Client: The target is a CENP-V/GFA domain-containing protein from Caulobacter segnis, possibly just one domain of it. Its sequence is: MRSGTACRFRRWTSAWPISTSSCATSFANARPSGASRTRKLVARQPMRPIFRPGRDAMILRTGGCRCGEIRYALSAEPMFHIACHCRDCQYVAGGSPNLTMVFPADTLTVTQGQPRVFKAREASGGSYFCGTCGVHVFSRPDKNRSLVAVKVGGLDNASDFKVQADMWMASAPPWHRPHDGAMQFDQNPPG

The starting design is a 65-residue minibinder: MDDDDDLIEFLIQFLKQLVKRLKKGEATPEEIEMAKKMMKFFAENGDDDDDVEDLVEELMELLKL

What is the site like?

Consultant: The target presents hydrophobic strand residues, including Met79, Phe80, Leu147, Met167, Met183 and Phe185, bordered by polar loops. The binder rests its first two helices and acidic N-terminal loop there. All structures and binding outcomes here are computer predictions, not measurements.

Client: What do D4Q and M34I do in the first trial?

Consultant: Predicted affinity rises sharply, making this the working design. In the N-terminal loop, Gln4 trades aspartate's hydrogen bonds to the backbone of target Gly125 and Asp142 for one to Ser139. Ile34, in helix 2, packs against target Phe80 and Gln164 as methionine does, and the pose shifts. Removing a charge near Asp142 may help, as may a stiffer hydrophobic side chain, but their effects cannot be separated.

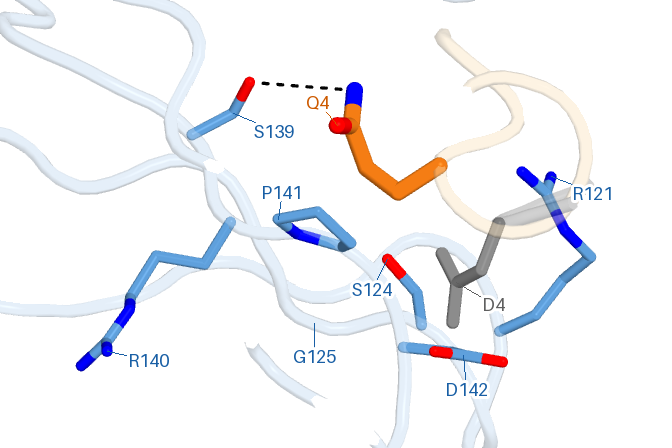
D4Q near target Ser139, Pro141 and Asp142, with the old side chain gray, the new one orange and target residues blue. These views use one predicted model apiece and draw its polar contacts as dashes; the description keeps to bonds found in a majority of the models.

Client: What about E30L with K37N?

Consultant: The pair ranks far worse, with no reliable placement of the binder. In the working design, these helix 2 residues make polar links: Glu30 to target Lys162 and Gln164, Lys37 to the backbone of Pro78. Leucine cannot form such bonds, and asparagine may be too short.

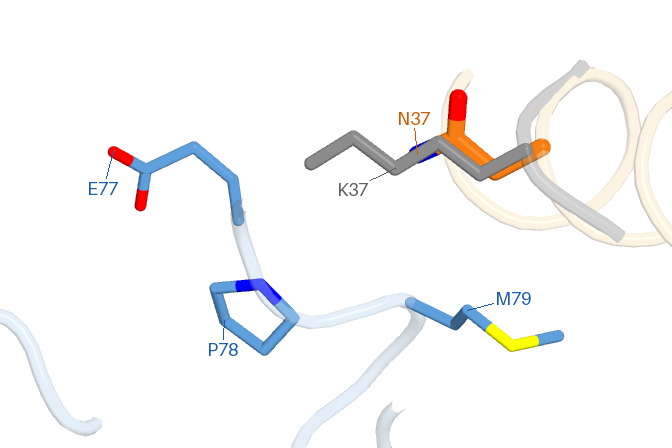
K37N beside target Glu77, Pro78 and Met79.

Client: And D2E with G46T?

Consultant: They are predicted to be tolerated, without a gain worth keeping. Either acid at loop position 2 only grazes target Asp88 and Arg121, and loop position 46 makes no lasting contact, so little seems at stake.

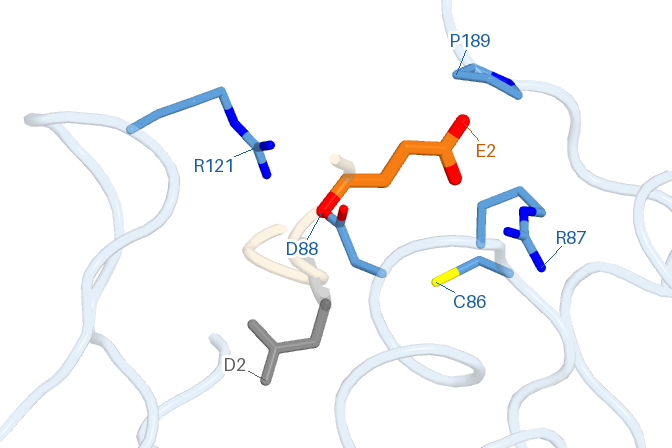
D2E near target Cys86, Asp88 and Arg121, with the old binder overlaid on the new pose.

Client: How does the trial of F14D and E31Q go?

Consultant: It is predicted to be severely damaging, leaving no dependable pose. Phe14, in helix 1, sits against target Phe80, Met183 and Phe185, whereas Glu31 in helix 2 only brushes Met183. The cost of burying a charge in that hydrophobic patch is the likelier cause.

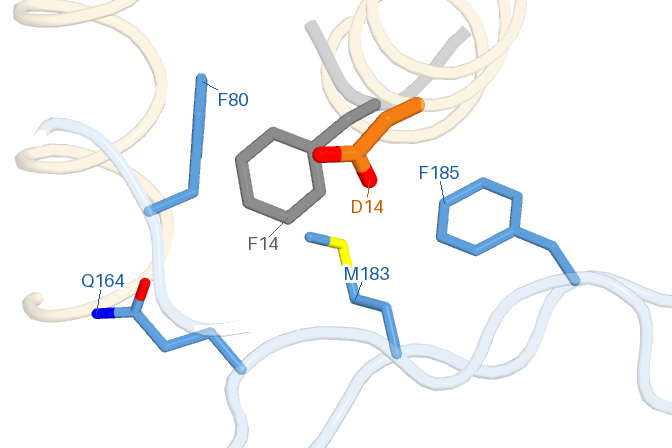
F14D among target Phe80, Met183 and Phe185.

Client: What happens with F14V and E30Q?

Consultant: The ranking is essentially unchanged, so the working design stays. Val14 reaches the same hydrophobic partners, suggesting that a ring is not essential. Gln30 gives up the salt bridge to target Lys162 and the bond to Gln164, so those look dispensable here, though new N-terminal contacts may compensate.

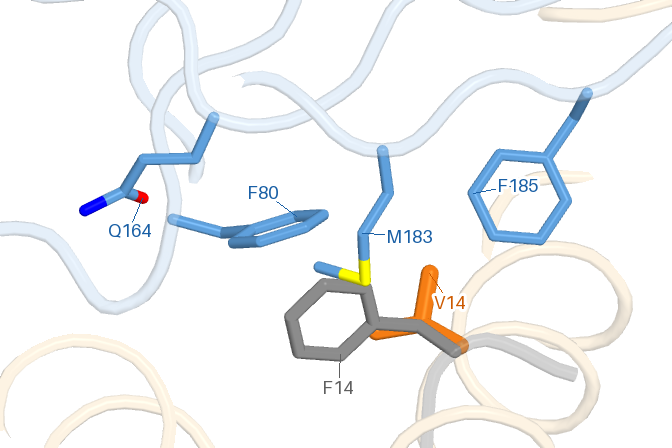
F14V among target Phe80, Met183 and Phe185.

Client: What comes of M1Q and D47Y?

Consultant: The modelled interface improves, and both mutations are carried forward. Gln1 loses methionine's contacts with target Asp88 and Cys89 and just skims Arg121. At loop position 47, aspartate has no steady partner, but tyrosine hydrogen-bonds to target Asp142, Asn144 and Ser146. Its longer reach plausibly explains the gain, although the pose also shifts.

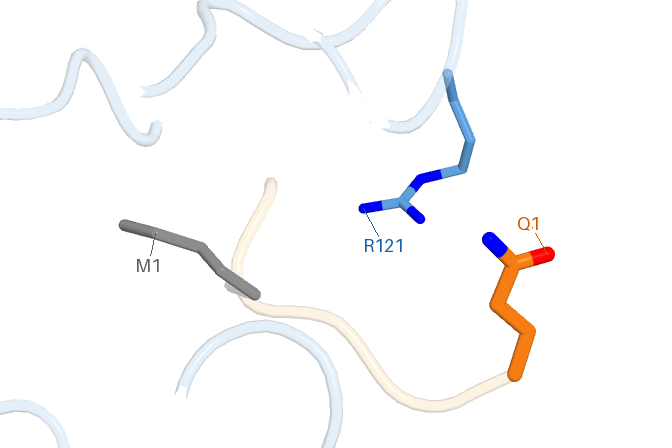
M1Q beside target Arg121, with the old binder overlaid on the new pose.

Client: How about D6E with Q13R?

Consultant: Predicted affinity falls steeply. Loop residue 6 exchanges a backbone bond with target Pro141 for contacts with Trp168. In helix 1, Gln13 lies against target Phe185 and Pro189, while arginine makes only glancing contacts, perhaps because its charge suits that nonpolar surface poorly. Binder Asp5 also loses its links to target Arg121 and Ser124.

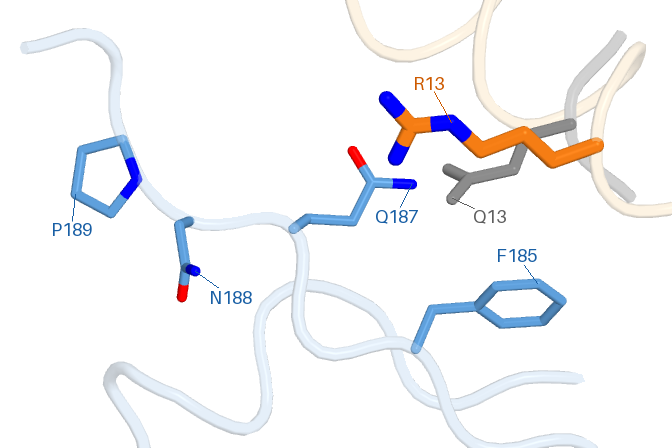
Q13R near target Phe185, Gln187 and Pro189.

Client: What does the trial of F14I and A43G show?

Consultant: It ranks worse. Ile14 keeps phenylalanine's partners, but the pose moves, and binder Gln13 and Arg21 leave target Phe185 and Met183. Since valine is tolerated at 14, branching alone is an unconvincing explanation. Ala43 hardly meets the target, but glycine there may loosen helix 2.

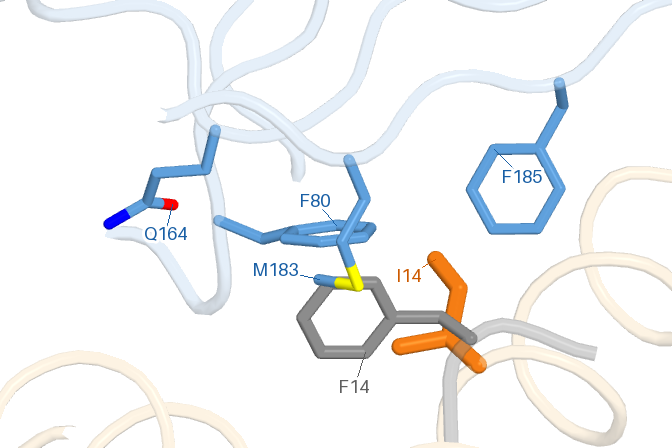
F14I among target Phe80, Met183 and Phe185.

Client: And F10M with E31D?

Consultant: The modelled interface deteriorates. Phe10, in helix 1, spans target Phe80, Ala165, Met167 and Phe185; methionine retains only Met167 and Phe185. A broad, flat ring probably fills this space better than a flexible chain. Asp31 also loses glutamate's faint contact with target Met183.

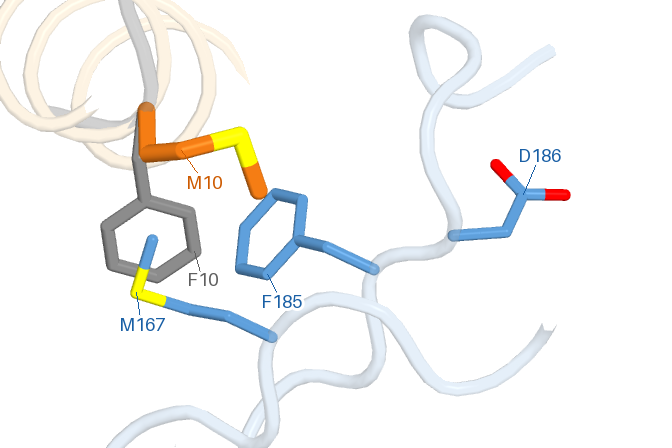
F10M beside target Met167 and Phe185, with the old binder overlaid on the new pose.

Client: What is the effect of F41W and D49E?

Consultant: Together they are predicted to be damaging. In helix 2, Trp41 meets the same target residues as phenylalanine: Met79, Pro104, Ser146 and Leu147. Loop residue 49 stays clear of the target. The bigger ring may force the accompanying pose shift, but the contacts do not settle the cause.

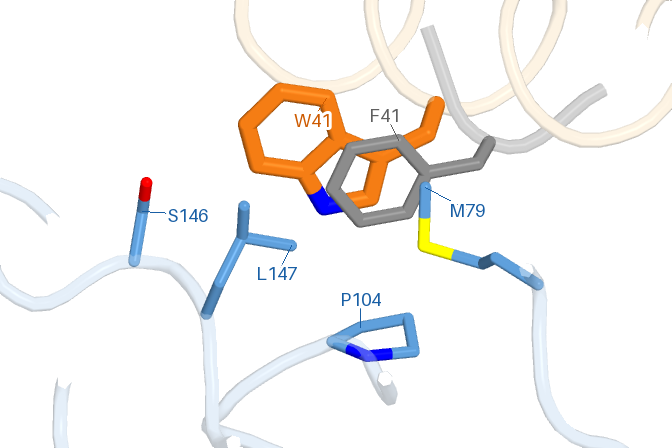
F41W against target Met79, Pro104, Ser146 and Leu147.

Client: How do M38I and E57R fare?

Consultant: They are predicted to be advantageous and join the working design. Ile38, in helix 2, keeps methionine's contact with target Phe80, and the pose adjusts so that binder Glu31 settles against target Met183. Position 57, in helix 3, has no steady contact either way. Firmer packing from isoleucine or a better charge balance on this acidic binder could be responsible.

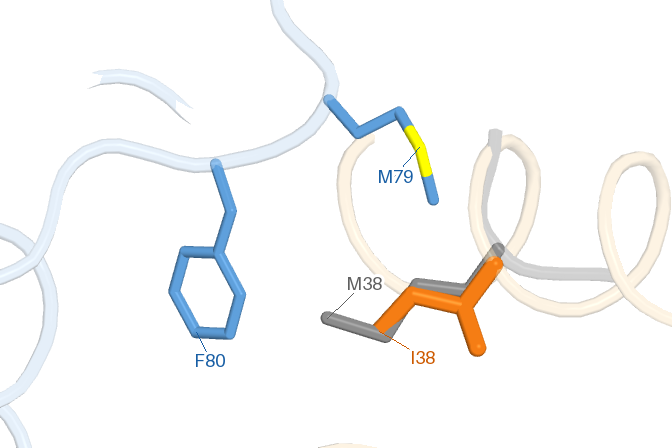
M38I beside target Met79 and Phe80.

Client: What about D2N and Q17E?

Consultant: Predicted affinity holds level, and neither is kept. Asn2 lies more closely against target Cys86 and Trp168, to no evident benefit. In helix 1, Glu17 rests on target Met183 and Phe185 just as glutamine does, perhaps using its nonpolar stem while the charge stays exposed.

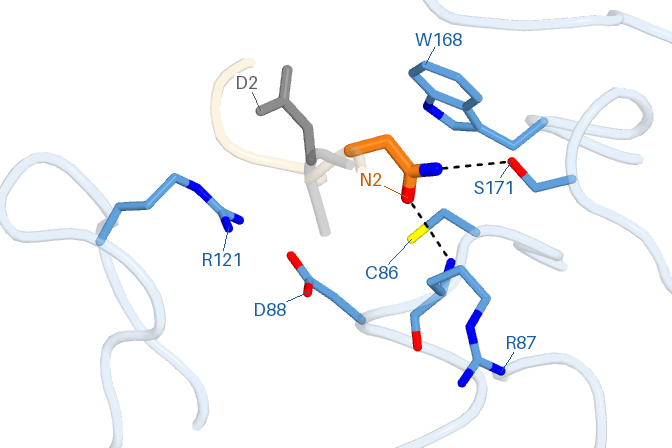
D2N near target Cys86, Arg121 and Trp168.

Client: What does D6E do alongside K64G?

Consultant: This trial ranks worse. Either acid at position 6 makes only marginal contact, and position 64, near the C-terminus, makes no steady one. As the pose shifts, however, binder Leu7 loses its backbone bond to target Pro141, and Ile8 leaves Asp142. Both trials containing D6E lose ground, hinting that aspartate better supports the start of helix 1, though neither isolates it.

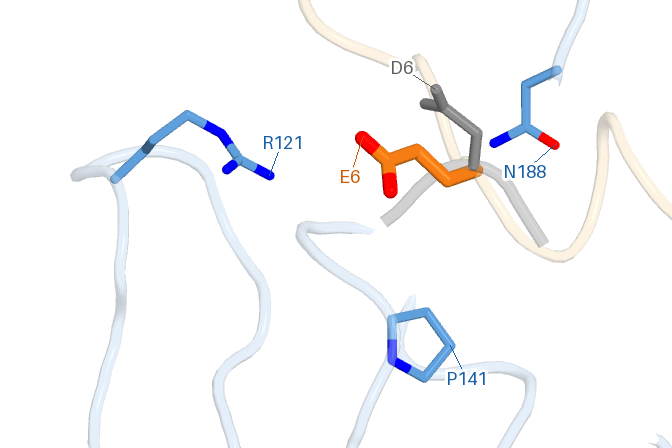
D6E near target Arg121, Pro141 and Asn188.

Client: And F10K with E30Q?

Consultant: Predicted affinity drops a long way. Lys10 touches target Met167 and Trp168 but abandons Phe80, Ala165 and Phe185, and binder Ile38 comes off Phe80 too. Gln30 loses the hydrogen bond to target Gln164. Because E30Q is tolerated in an earlier trial, suspicion falls mainly on putting a charge in the ring's hydrophobic seat.

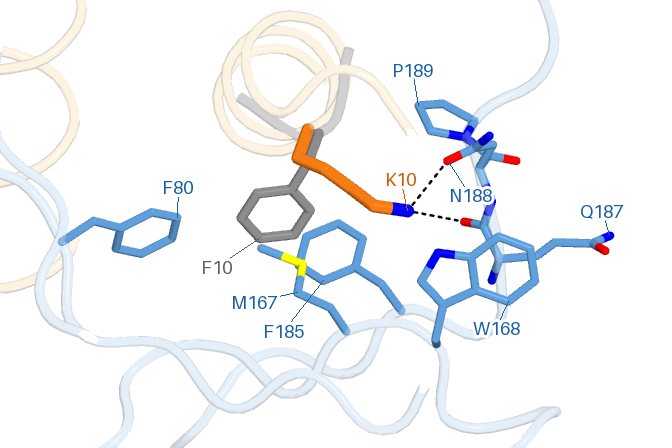
F10K near target Phe80, Met167, Trp168 and Phe185.

Client: What follows from D3Y and I34L?

Consultant: The modelled interface deteriorates. Asp3, in the N-terminal loop, forms a salt bridge with target Arg121 and a hydrogen bond with Ser124. Tyrosine removes a like-charge pairing with target Asp88 but sacrifices both links. Leu34 keeps isoleucine's partners, yet binder Glu30 and Lys37 lose their hydrogen bonds to target Gln164 and Pro78. Either mutation could contribute.

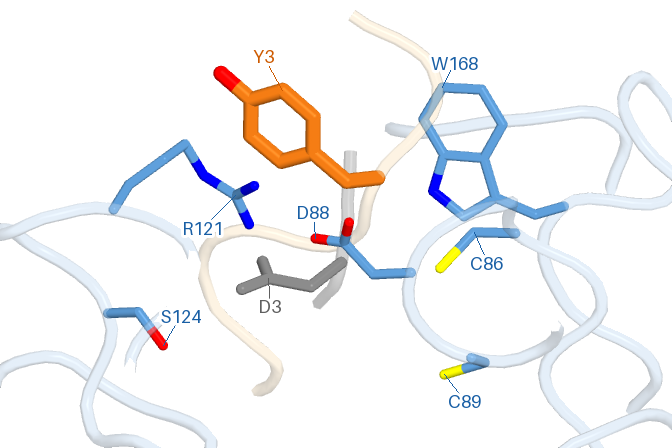
D3Y near target Asp88, Arg121 and Ser124.

Client: How does Q13F with I34N turn out?

Consultant: It ranks worse. Phe13 keeps glutamine's partners and adds target Pro190, but Asn34 barely reaches Phe80 and Gln164, and binder Phe14 slips off Phe185. A small polar side chain probably covers Phe80 poorly, which may mask any benefit of the new ring.

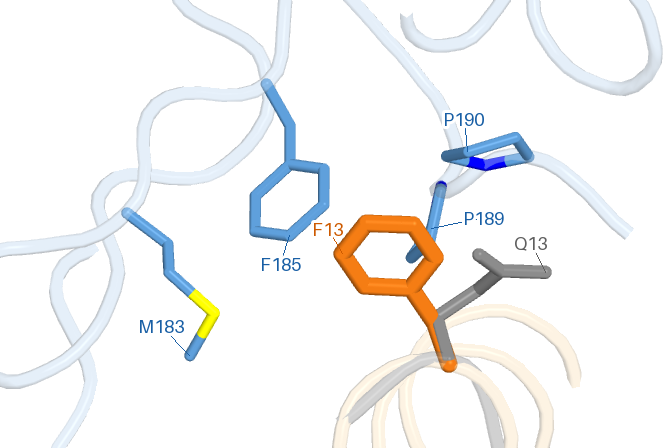
Q13F near target Phe185, Pro189 and Pro190, with the old binder overlaid on the new pose.

Client: Which design is best overall?

Consultant: The one carrying M1Q, D4Q, M34I, M38I, D47Y and E57R. It ranks far better than the start, and its interface is predicted with confidence. Its sequence is: QDDQDDLIEFLIQFLKQLVKRLKKGEATPEEIEIAKKIMKFFAENGYDDDDVEDLVRELMELLKL

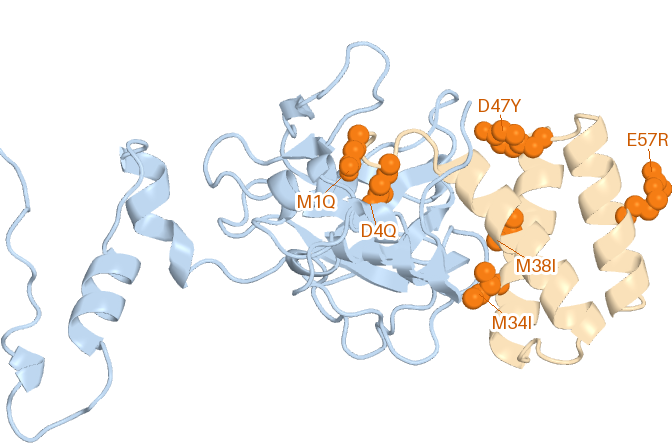
The final complex, with the target pale blue, the binder pale orange and side chains that differ from the start as orange spheres.

Client: So what does this target want from a binder?

Consultant: The predictions favor hydrophobic cover for target Phe80 and its neighbors, supplied by binder Leu7, Phe10, Leu11 and Phe14 in helix 1, and Ile34, Ile38 and Phe41 in helix 2. Phenylalanine looks best among the residues tried at 10 and 41, while 14 can also take valine.

Around that core, they favor polar partners: binder Asp3 and Asp5 for target Arg121, Lys37 for the backbone of Pro78, and Tyr47 for Asn144 and Ser146. Position 2 appears permissive.

Since the mutations come in pairs, each individual preference is an inference. With that caution, the predictions argue against charges at 10 or 14, asparagine at 34 or 37, glutamate at 6, arginine at 13, glycine within helix 2 and a larger ring at 41.